# Sequence changes in a minibinder against a Streptomyces PAS sensor domain-containing protein

The target was a PAS sensor domain-containing protein from Streptomyces.

Target sequence: MMTTDIDFTAFFDATPSPYLMLDTDMVIRYVNTAYLLTTGRARDQLIGKYFFDALPKNPGTLDDAQENVKALLLRVLDTGEPDTLVLQRYDLPDLHEPGRFEERWWSEIHTPVPGLDGEVRLIVQRSEDVTAFIHSRR

Starting binder sequence: MTLEELVQKQLQKAVAANPDPTEEELQNVVIKAVEDYFEENGLDQSDIVAMVKTYVRAMAILHRKIQAYRKARAAQ

This is the structural model for those sequences.
Amino acid sequence: MMTTDIDFTAFFDATPSPYLMLDTDMVIRYVNTAYLLTTGRARDQLIGKYFFDALPKNPGTLDDAQENVKALLLRVLDTGEPDTLVLQRYDLPDLHEPGRFEERWWSEIHTPVPGLDGEVRLIVQRSEDVTAFIHSRR
Amino acid sequence: MTLEELVQKQLQKAVAANPDPTEEELQNVVIKAVEDYFEENGLDQSDIVAMVKTYVRAMAILHRKIQAYRKARAAQ
């Protein structure tokens, strides 16, 4: 359930850093405008979807991208502590050429948000696209 | 210089050349600031993890500065 009051929602959407929030089933519940701009996705392509269905694996690679992100999310849920993937390749589907993926590199911080009962209710993901930097090093 | 000062320096150069910098030009501000920061402090530029951490910090700094710049410019 999402509240639309201007306290939280306005702040979340105003920040320039890309954010999304997952529930404990890894379903996307909130995204901000910066996340939509960075990923090139529309809100309805993300909200209400299992994270790995909304952002599927590039089948043309043998990397562990989804496994690494899923393992990190499970650690955050288990420990109730923030966890970081400083540098993670996670390709995105090309919106203009079906079946093609764009090489993308991300720096991700995942932070648990407890409910009033102290149990983790959401995970906030901050995902910075560092692809331009990685490419500059080549 | 601090990372913030280096980002400011590179941003000032970019806006002097183009008062409405493109996304690519702003990405270059951050890249050059991080490179200058590592060189000035004798840090290892082959340490990609450290470089990326600094790049993310510099991006956050740039976002605050460009937001303020655009607001001031719109207000004349």
């Amino acid at each position: 359930m999402m509240t639309t009051d201007i306290d939280f929602t306005a702040f979340f959407d105003a920040t320039p850093s890309p954010y999304l929030m997952l529930d404990t089933d890894m379903v996307i519940r909130y995204v901000n405008t910066a996340y939509l701009l960075t990923t090139g996705r529309a809100r309805d392509q993300l909200i209400g979807k299992y994270f790995f269905d909304a952002l599927p694996k590039n089948p043309g690679t043998l990397d562990d991208a989804q496994e690494n992100v899923k393992a990190l999310l499970l650690r955050v849920l288990d420990t109730g502590e923030p966890d970081t993937l400083v540098l993670q390749r996670y390709d995105l589907p090309d919106l203009h050429e079906p079946g093609r993926f764009e090489e993308r590199w991300w720096s991700e911080i995942h932070t648990p948000v407890p409910g009033l009962d102290g149990e983790v209710r959401l995970i906030v993901q901050r995902s910075e696209d560092v692809t331009a930097f990685i490419h500059s090093r080549r | 210089m601090t990372l913030e000062e280096l980002v400011q320096k590179q941003l000032q150069k970019a806006v002097a050349a183009n008062p409405d910098p493109t996304e690519e030009e702003l990405q270059n501000v951050v890249i050059k600031a991080v490179e200058d920061y590592f060189e000035e402090n004798g840090l290892d530029q082959s340490d990609i993890v450290a470089m990326v951490k600094t790049y993310v910090r510099a991006m956050a700094i740039l976002h605050r500065k460009i937001q303020a710049y655009r607001k001031a410019r719109a207000a004349q």

All structures and binding outcomes described here were computed by a model, not measured.

## M59R

The M59R mutant ranked level with the starting design and was not kept. In binder helix 3, Met59 had only grazed target Glu128 and Asp129. Arginine hydrogen-bonded to the Asp129 backbone, with no evident benefit.

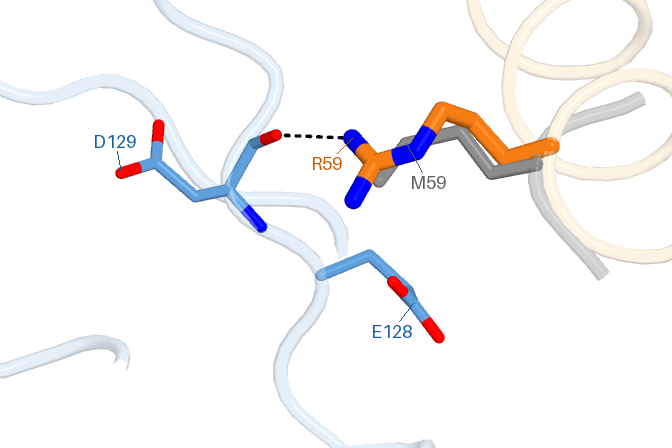
M59R near target Glu128 and Asp129, with the old side chain gray, the new one orange and target residues blue. Throughout, dashed lines are the polar contacts of just the one model drawn; the description keeps to bonds found in a majority of the models.

## I48L, M51V, V52Y and K53M

Combining I48L, M51V, V52Y and K53M gave a far worse ranking than the start. The original helix 3 residues had covered a hydrophobic patch of target Val86, Leu87, Val130, Phe133 and Ile134, and the mutant could not be placed reliably. Tyrosine may have been too bulky at position 52, but its effect was not isolated.

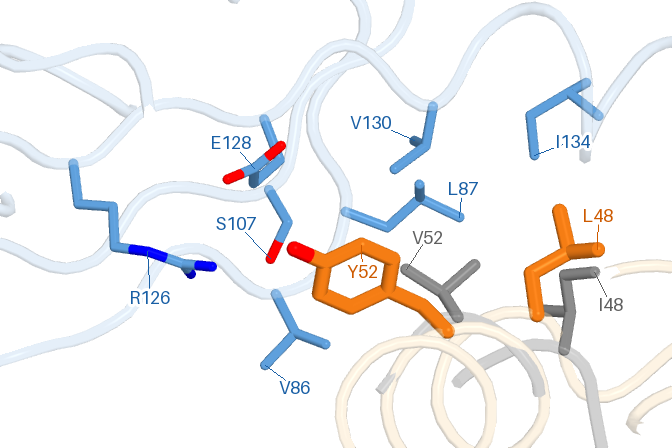
V52Y and I48L, with target residues including Val86, Leu87, Val130 and Ile134.

## H63G

H63G ranked worse than the start. His63, in binder helix 3, had rested against target Pro16, which glycine scarcely reached. Lost packing and glycine's low helix propensity probably outweighed a new hydrogen bond from binder Gln67 to the backbone of target Ala14.

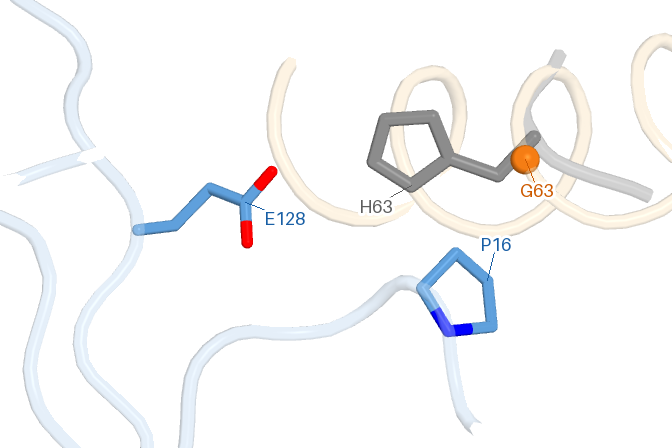
H63G beside target Pro16 and Glu128.

## I48L, K53R, Y55K and A60V

The mutant carrying I48L, K53R, Y55K and A60V ranked far worse than the start. No dependable binding geometry emerged. Among these helix 3 changes, Y55K was a plausible cause, since it put a charge where an aromatic ring had met target Val130 and Phe133.

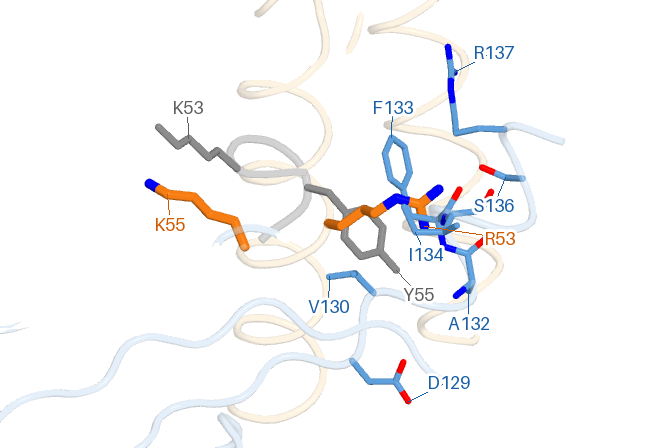
Y55K and K53R, overlaid on the earlier design's pose, with target residues including Val130 and Phe133.

## Q27N, I48L, V49L and M59R

Together, Q27N, I48L, V49L and M59R ranked better than the start, and this mutant became the running best. Binder Asn27 still met target Ala132, and binder Leu48 still met target Leu87 and Ile134. The longer Leu49 reached target Leu87 as well as Val86, although binder Val52 lost its contact with Val86. Binder Arg59 formed a salt bridge with target Glu128. Wider hydrophobic coverage and charge pairing may both have helped, but M59R alone had brought no gain.

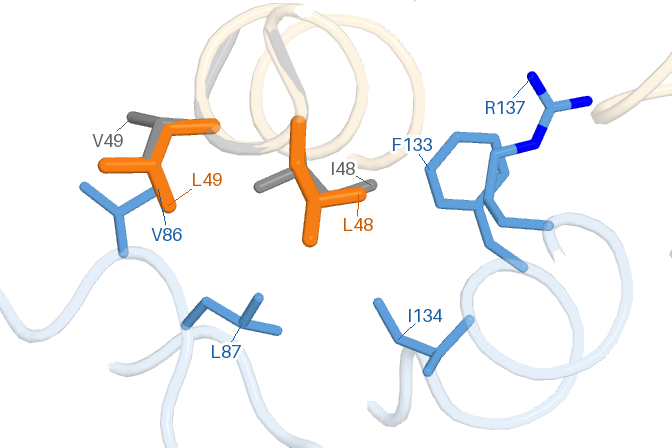
I48L and V49L near target Val86, Leu87, Phe133, Ile134 and Arg137.

## T22D

T22D left the ranking essentially unchanged and was not retained. Neither threonine nor aspartate at this binder loop position made a consistent contact with the target.

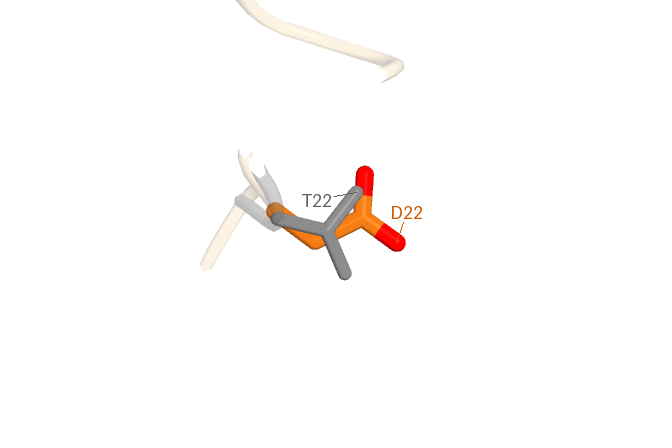
T22D, with no target residue near enough to draw.

## Y55I

Y55I ranked far worse than the running best. Binder Tyr55 had lain against target Val130 and Phe133, and with isoleucine the model found no convincing complex. Hydrophobicity alone thus seemed insufficient, perhaps because a short, branched side chain could not replace the broad ring.

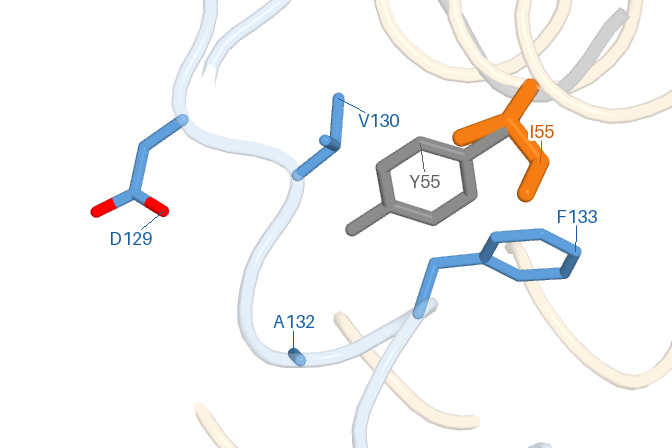
Y55I, superposed on the earlier design's pose, near target Asp129, Val130, Ala132 and Phe133.

## E35D, L49E, V52Y and R59Y

With E35D, L49E, V52Y and R59Y, the design ranked far worse than the running best. Its position on the target became uncertain. The changes shortened the acid that had paired with target Arg137, removed the charge partner of target Glu128, and brought charge and bulk to the hydrophobic patch around target Leu87. Any of these could have contributed.

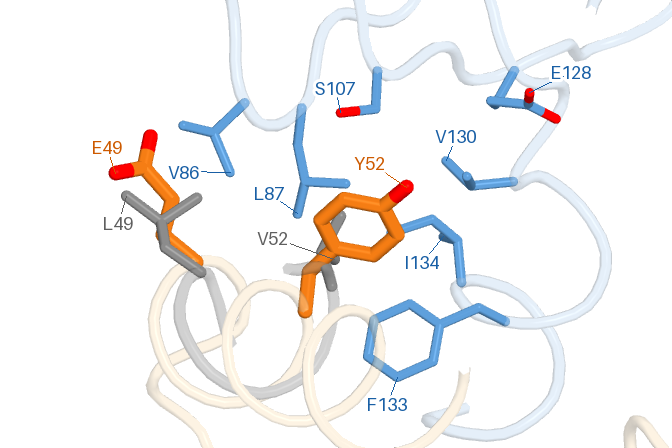
V52Y and L49E, with target residues including Val86, Leu87, Val130 and Phe133.

## V56Y

Compared with the running best, V56Y ranked far worse. Val56, in binder helix 3, had sat against target Glu128, whereas the mutant had no well-defined bound arrangement. There was probably too little room for an aromatic ring.

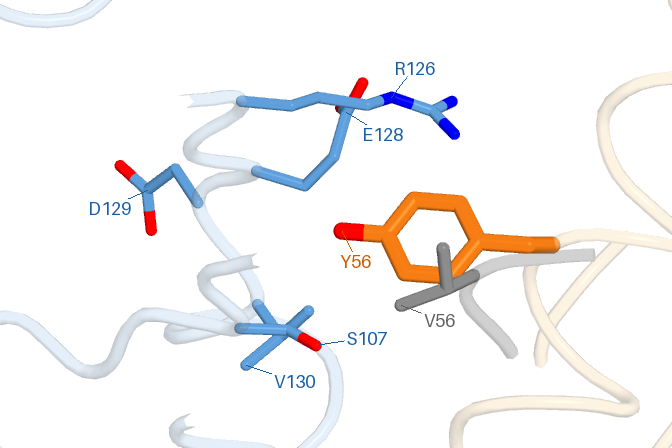
V56Y near target Ser107, Arg126, Glu128, Asp129 and Val130.

## E35R

The charge reversal E35R ranked worse than the running best. Glu35, in binder helix 2, had formed a salt bridge with target Arg137, while arginine instead hydrogen-bonded to the backbone of target Ser136. Other contacts shifted too, with binder Asn27 leaving target Ala132 and binder Leu48 moving from target Ile134 to Arg137. Loss of the complementary charge was the simplest explanation.

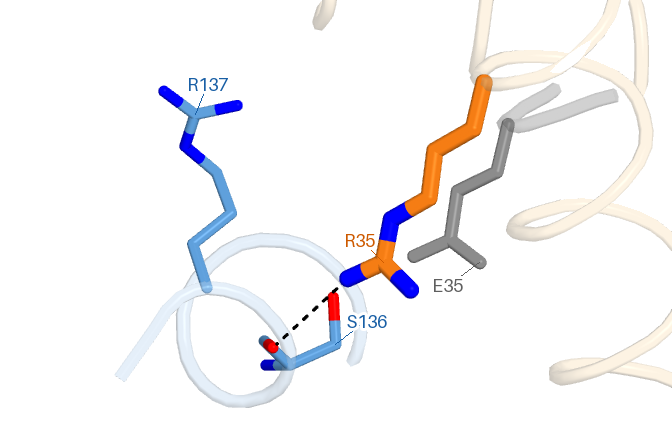
E35R beside target Ser136 and Arg137.

## V30G

V30G ranked better and was carried into the running best. Neither residue at this binder helix 2 position touched the target consistently. Elsewhere, binder Ile31 gained packing with target Ala132, binder Met51 reached target Arg137, and binder His63 hydrogen-bonded to target Glu128. Binder Leu48 and Val52 lost contact with target Ile134 and Val130, respectively. The helices may have settled differently, but no direct contact explained the gain.

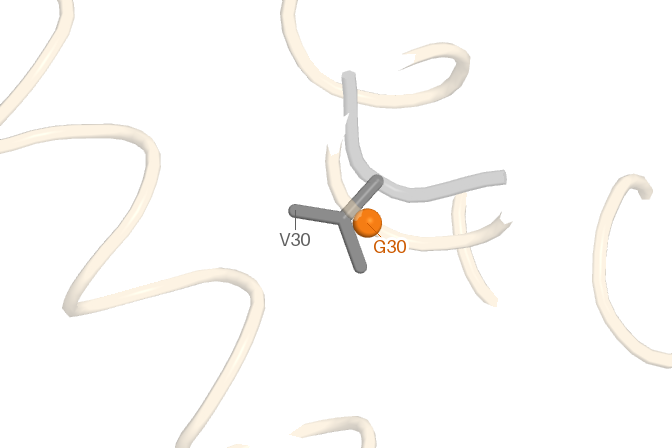
V30G, with no target residue within drawing range.

## Y55D

The Y55D mutant ranked far worse than the running best. A small acid replaced the binder ring that had covered target Val130 and Phe133, and no trustworthy complex was predicted. Taken with the isoleucine and lysine mutants, this suggested a need for a large aromatic surface here.

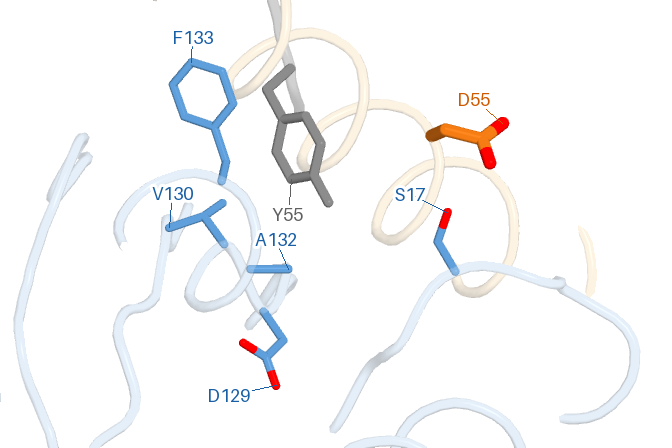
Y55D, overlaid on the earlier design's pose, with target residues including Asp129, Val130 and Phe133.

## M51V

M51V produced a far worse ranking than the running best. Binder Met51 had touched target Phe133 and Arg137, but valine reached only Phe133. Binder Val34 gained contact with that ring, while binder Glu35 lost its salt bridge to Arg137. Methionine's length and flexibility may have helped to support this charge pair.

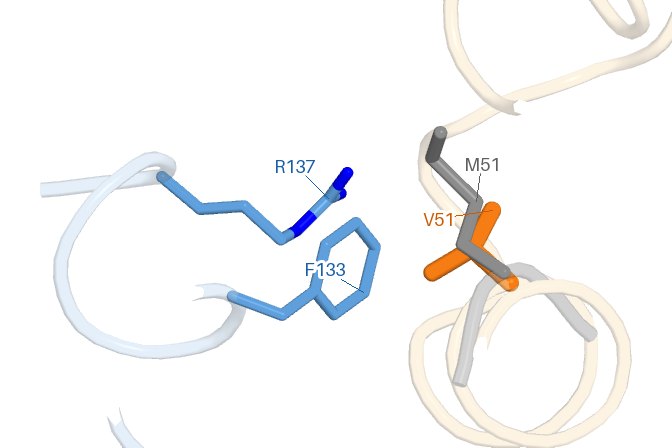
M51V beside target Phe133 and Arg137.

## I31V, Q45M, R59M and H63F

The combination of I31V, Q45M, R59M and H63F ranked far worse than the running best. The model could not settle on a placement for it. Binder Arg59 and His63 had both made polar contacts with target Glu128, so nonpolar replacements may have left that carboxylate unsatisfied. Shortening binder Ile31 could also have cost packing around target Phe133, whereas Gln45, in a binder loop, had only brushed target Arg137.

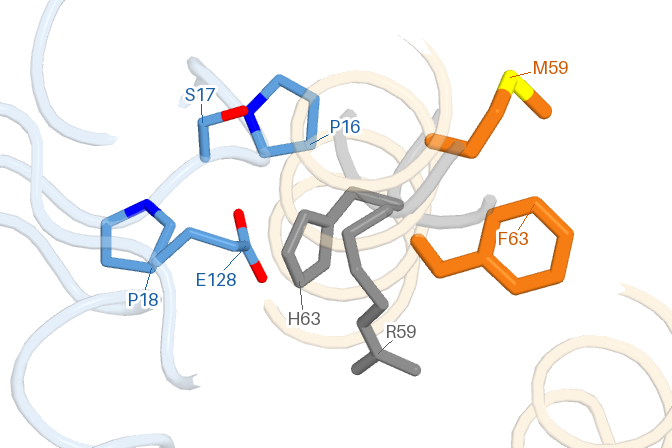
H63F and R59M, superposed on the earlier design's pose, near target Pro16, Ser17, Pro18 and Glu128.

## H63R

H63R ranked better, giving a new running best. Binder His63 had lain along target Pro16, Ser17 and Pro18 and hydrogen-bonded to target Glu128. Arginine kept contact with both prolines, formed a salt bridge with Glu128, and hydrogen-bonded to target Thr38 and the Pro16 backbone. Its reach and charged guanidinium group appeared well matched to this cluster of acceptors.

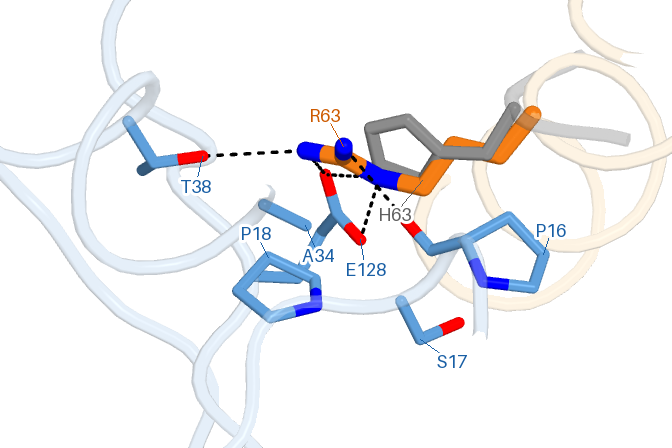
H63R, with target residues including Pro16, Pro18, Thr38 and Glu128.

## I31M

Against the running best, I31M ranked worse. Ile31, in binder helix 2, had contacted target Ala132, Phe133 and Ser136, of which methionine retained only Phe133. Binder Glu35 lost its salt bridge to target Arg137, although binder Gln45 gained a backbone hydrogen bond with that arginine. The branched isoleucine probably fitted the target helix more closely.

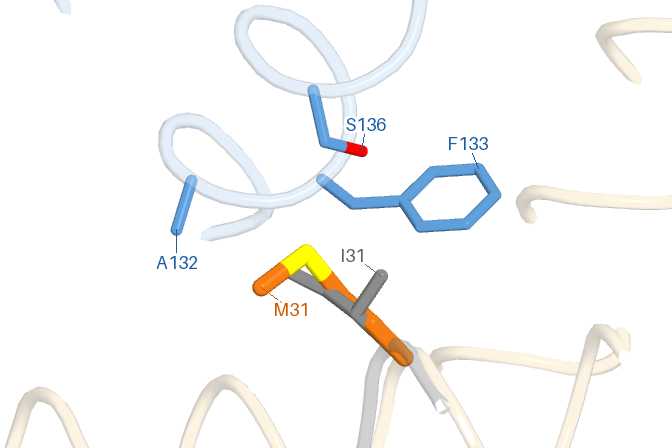
I31M beside target Ala132, Phe133 and Ser136.

## L11F, N27E, R59M and R63K

Introducing L11F, N27E, R59M and R63K gave a mutant that ranked worse than the running best. Binder position 11 made no persistent target contact, and position 27 still met target Ala132. Binder Met59 could not form the salt bridge to target Glu128. Binder Lys63 did pair with Glu128, but lacked arginine's hydrogen bonds to target Pro16 and Thr38. The thinner polar network was a likely cause, though no change was isolated.

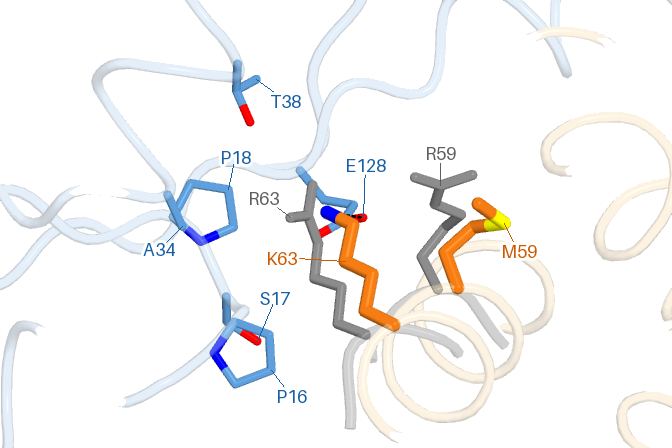
R63K and R59M, with target residues including Pro16, Pro18, Thr38 and Glu128.

## Final design: Q27N, V30G, I48L, V49L, M59R and H63R

The best design overall carried these six changes. It ranked far better than the start, and its interface was predicted with confidence.

Final binder sequence: MTLEELVQKQLQKAVAANPDPTEEELNNVGIKAVEDYFEENGLDQSDLLAMVKTYVRARAILRRKIQAYRKARAAQ

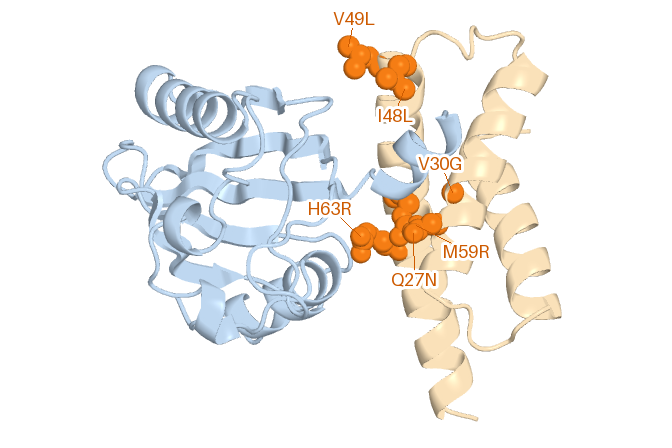
The final complex, with the target pale blue, the binder pale orange and side chains that differ from the start as orange spheres.

## What the predictions favored

The predictions favored closely fitted nonpolar side chains over target Val86, Leu87, Val130, Phe133 and Ile134. On the binder, single changes supported an aromatic Tyr55, a long Met51 and a branched Ile31. Leu48, Leu49 and the compact Val52 extended this surface but were tested only in combinations.

Around that patch, the predictions favored complementary charges: binder Glu35 opposite target Arg137, and binder Arg59 and Arg63 opposite target Glu128. The evidence was clearer for Arg63, which also reached target Pro16 and Thr38, than for Arg59. Glycine at binder position 30 was favored too, apparently indirectly.

The binder changes to avoid, by these predictions, were removing the ring at 55, shortening 51, placing methionine at 31, reversing the charge at 35, stripping the side chain from 63, and adding a bulky ring at 56 or, less certainly, at 52.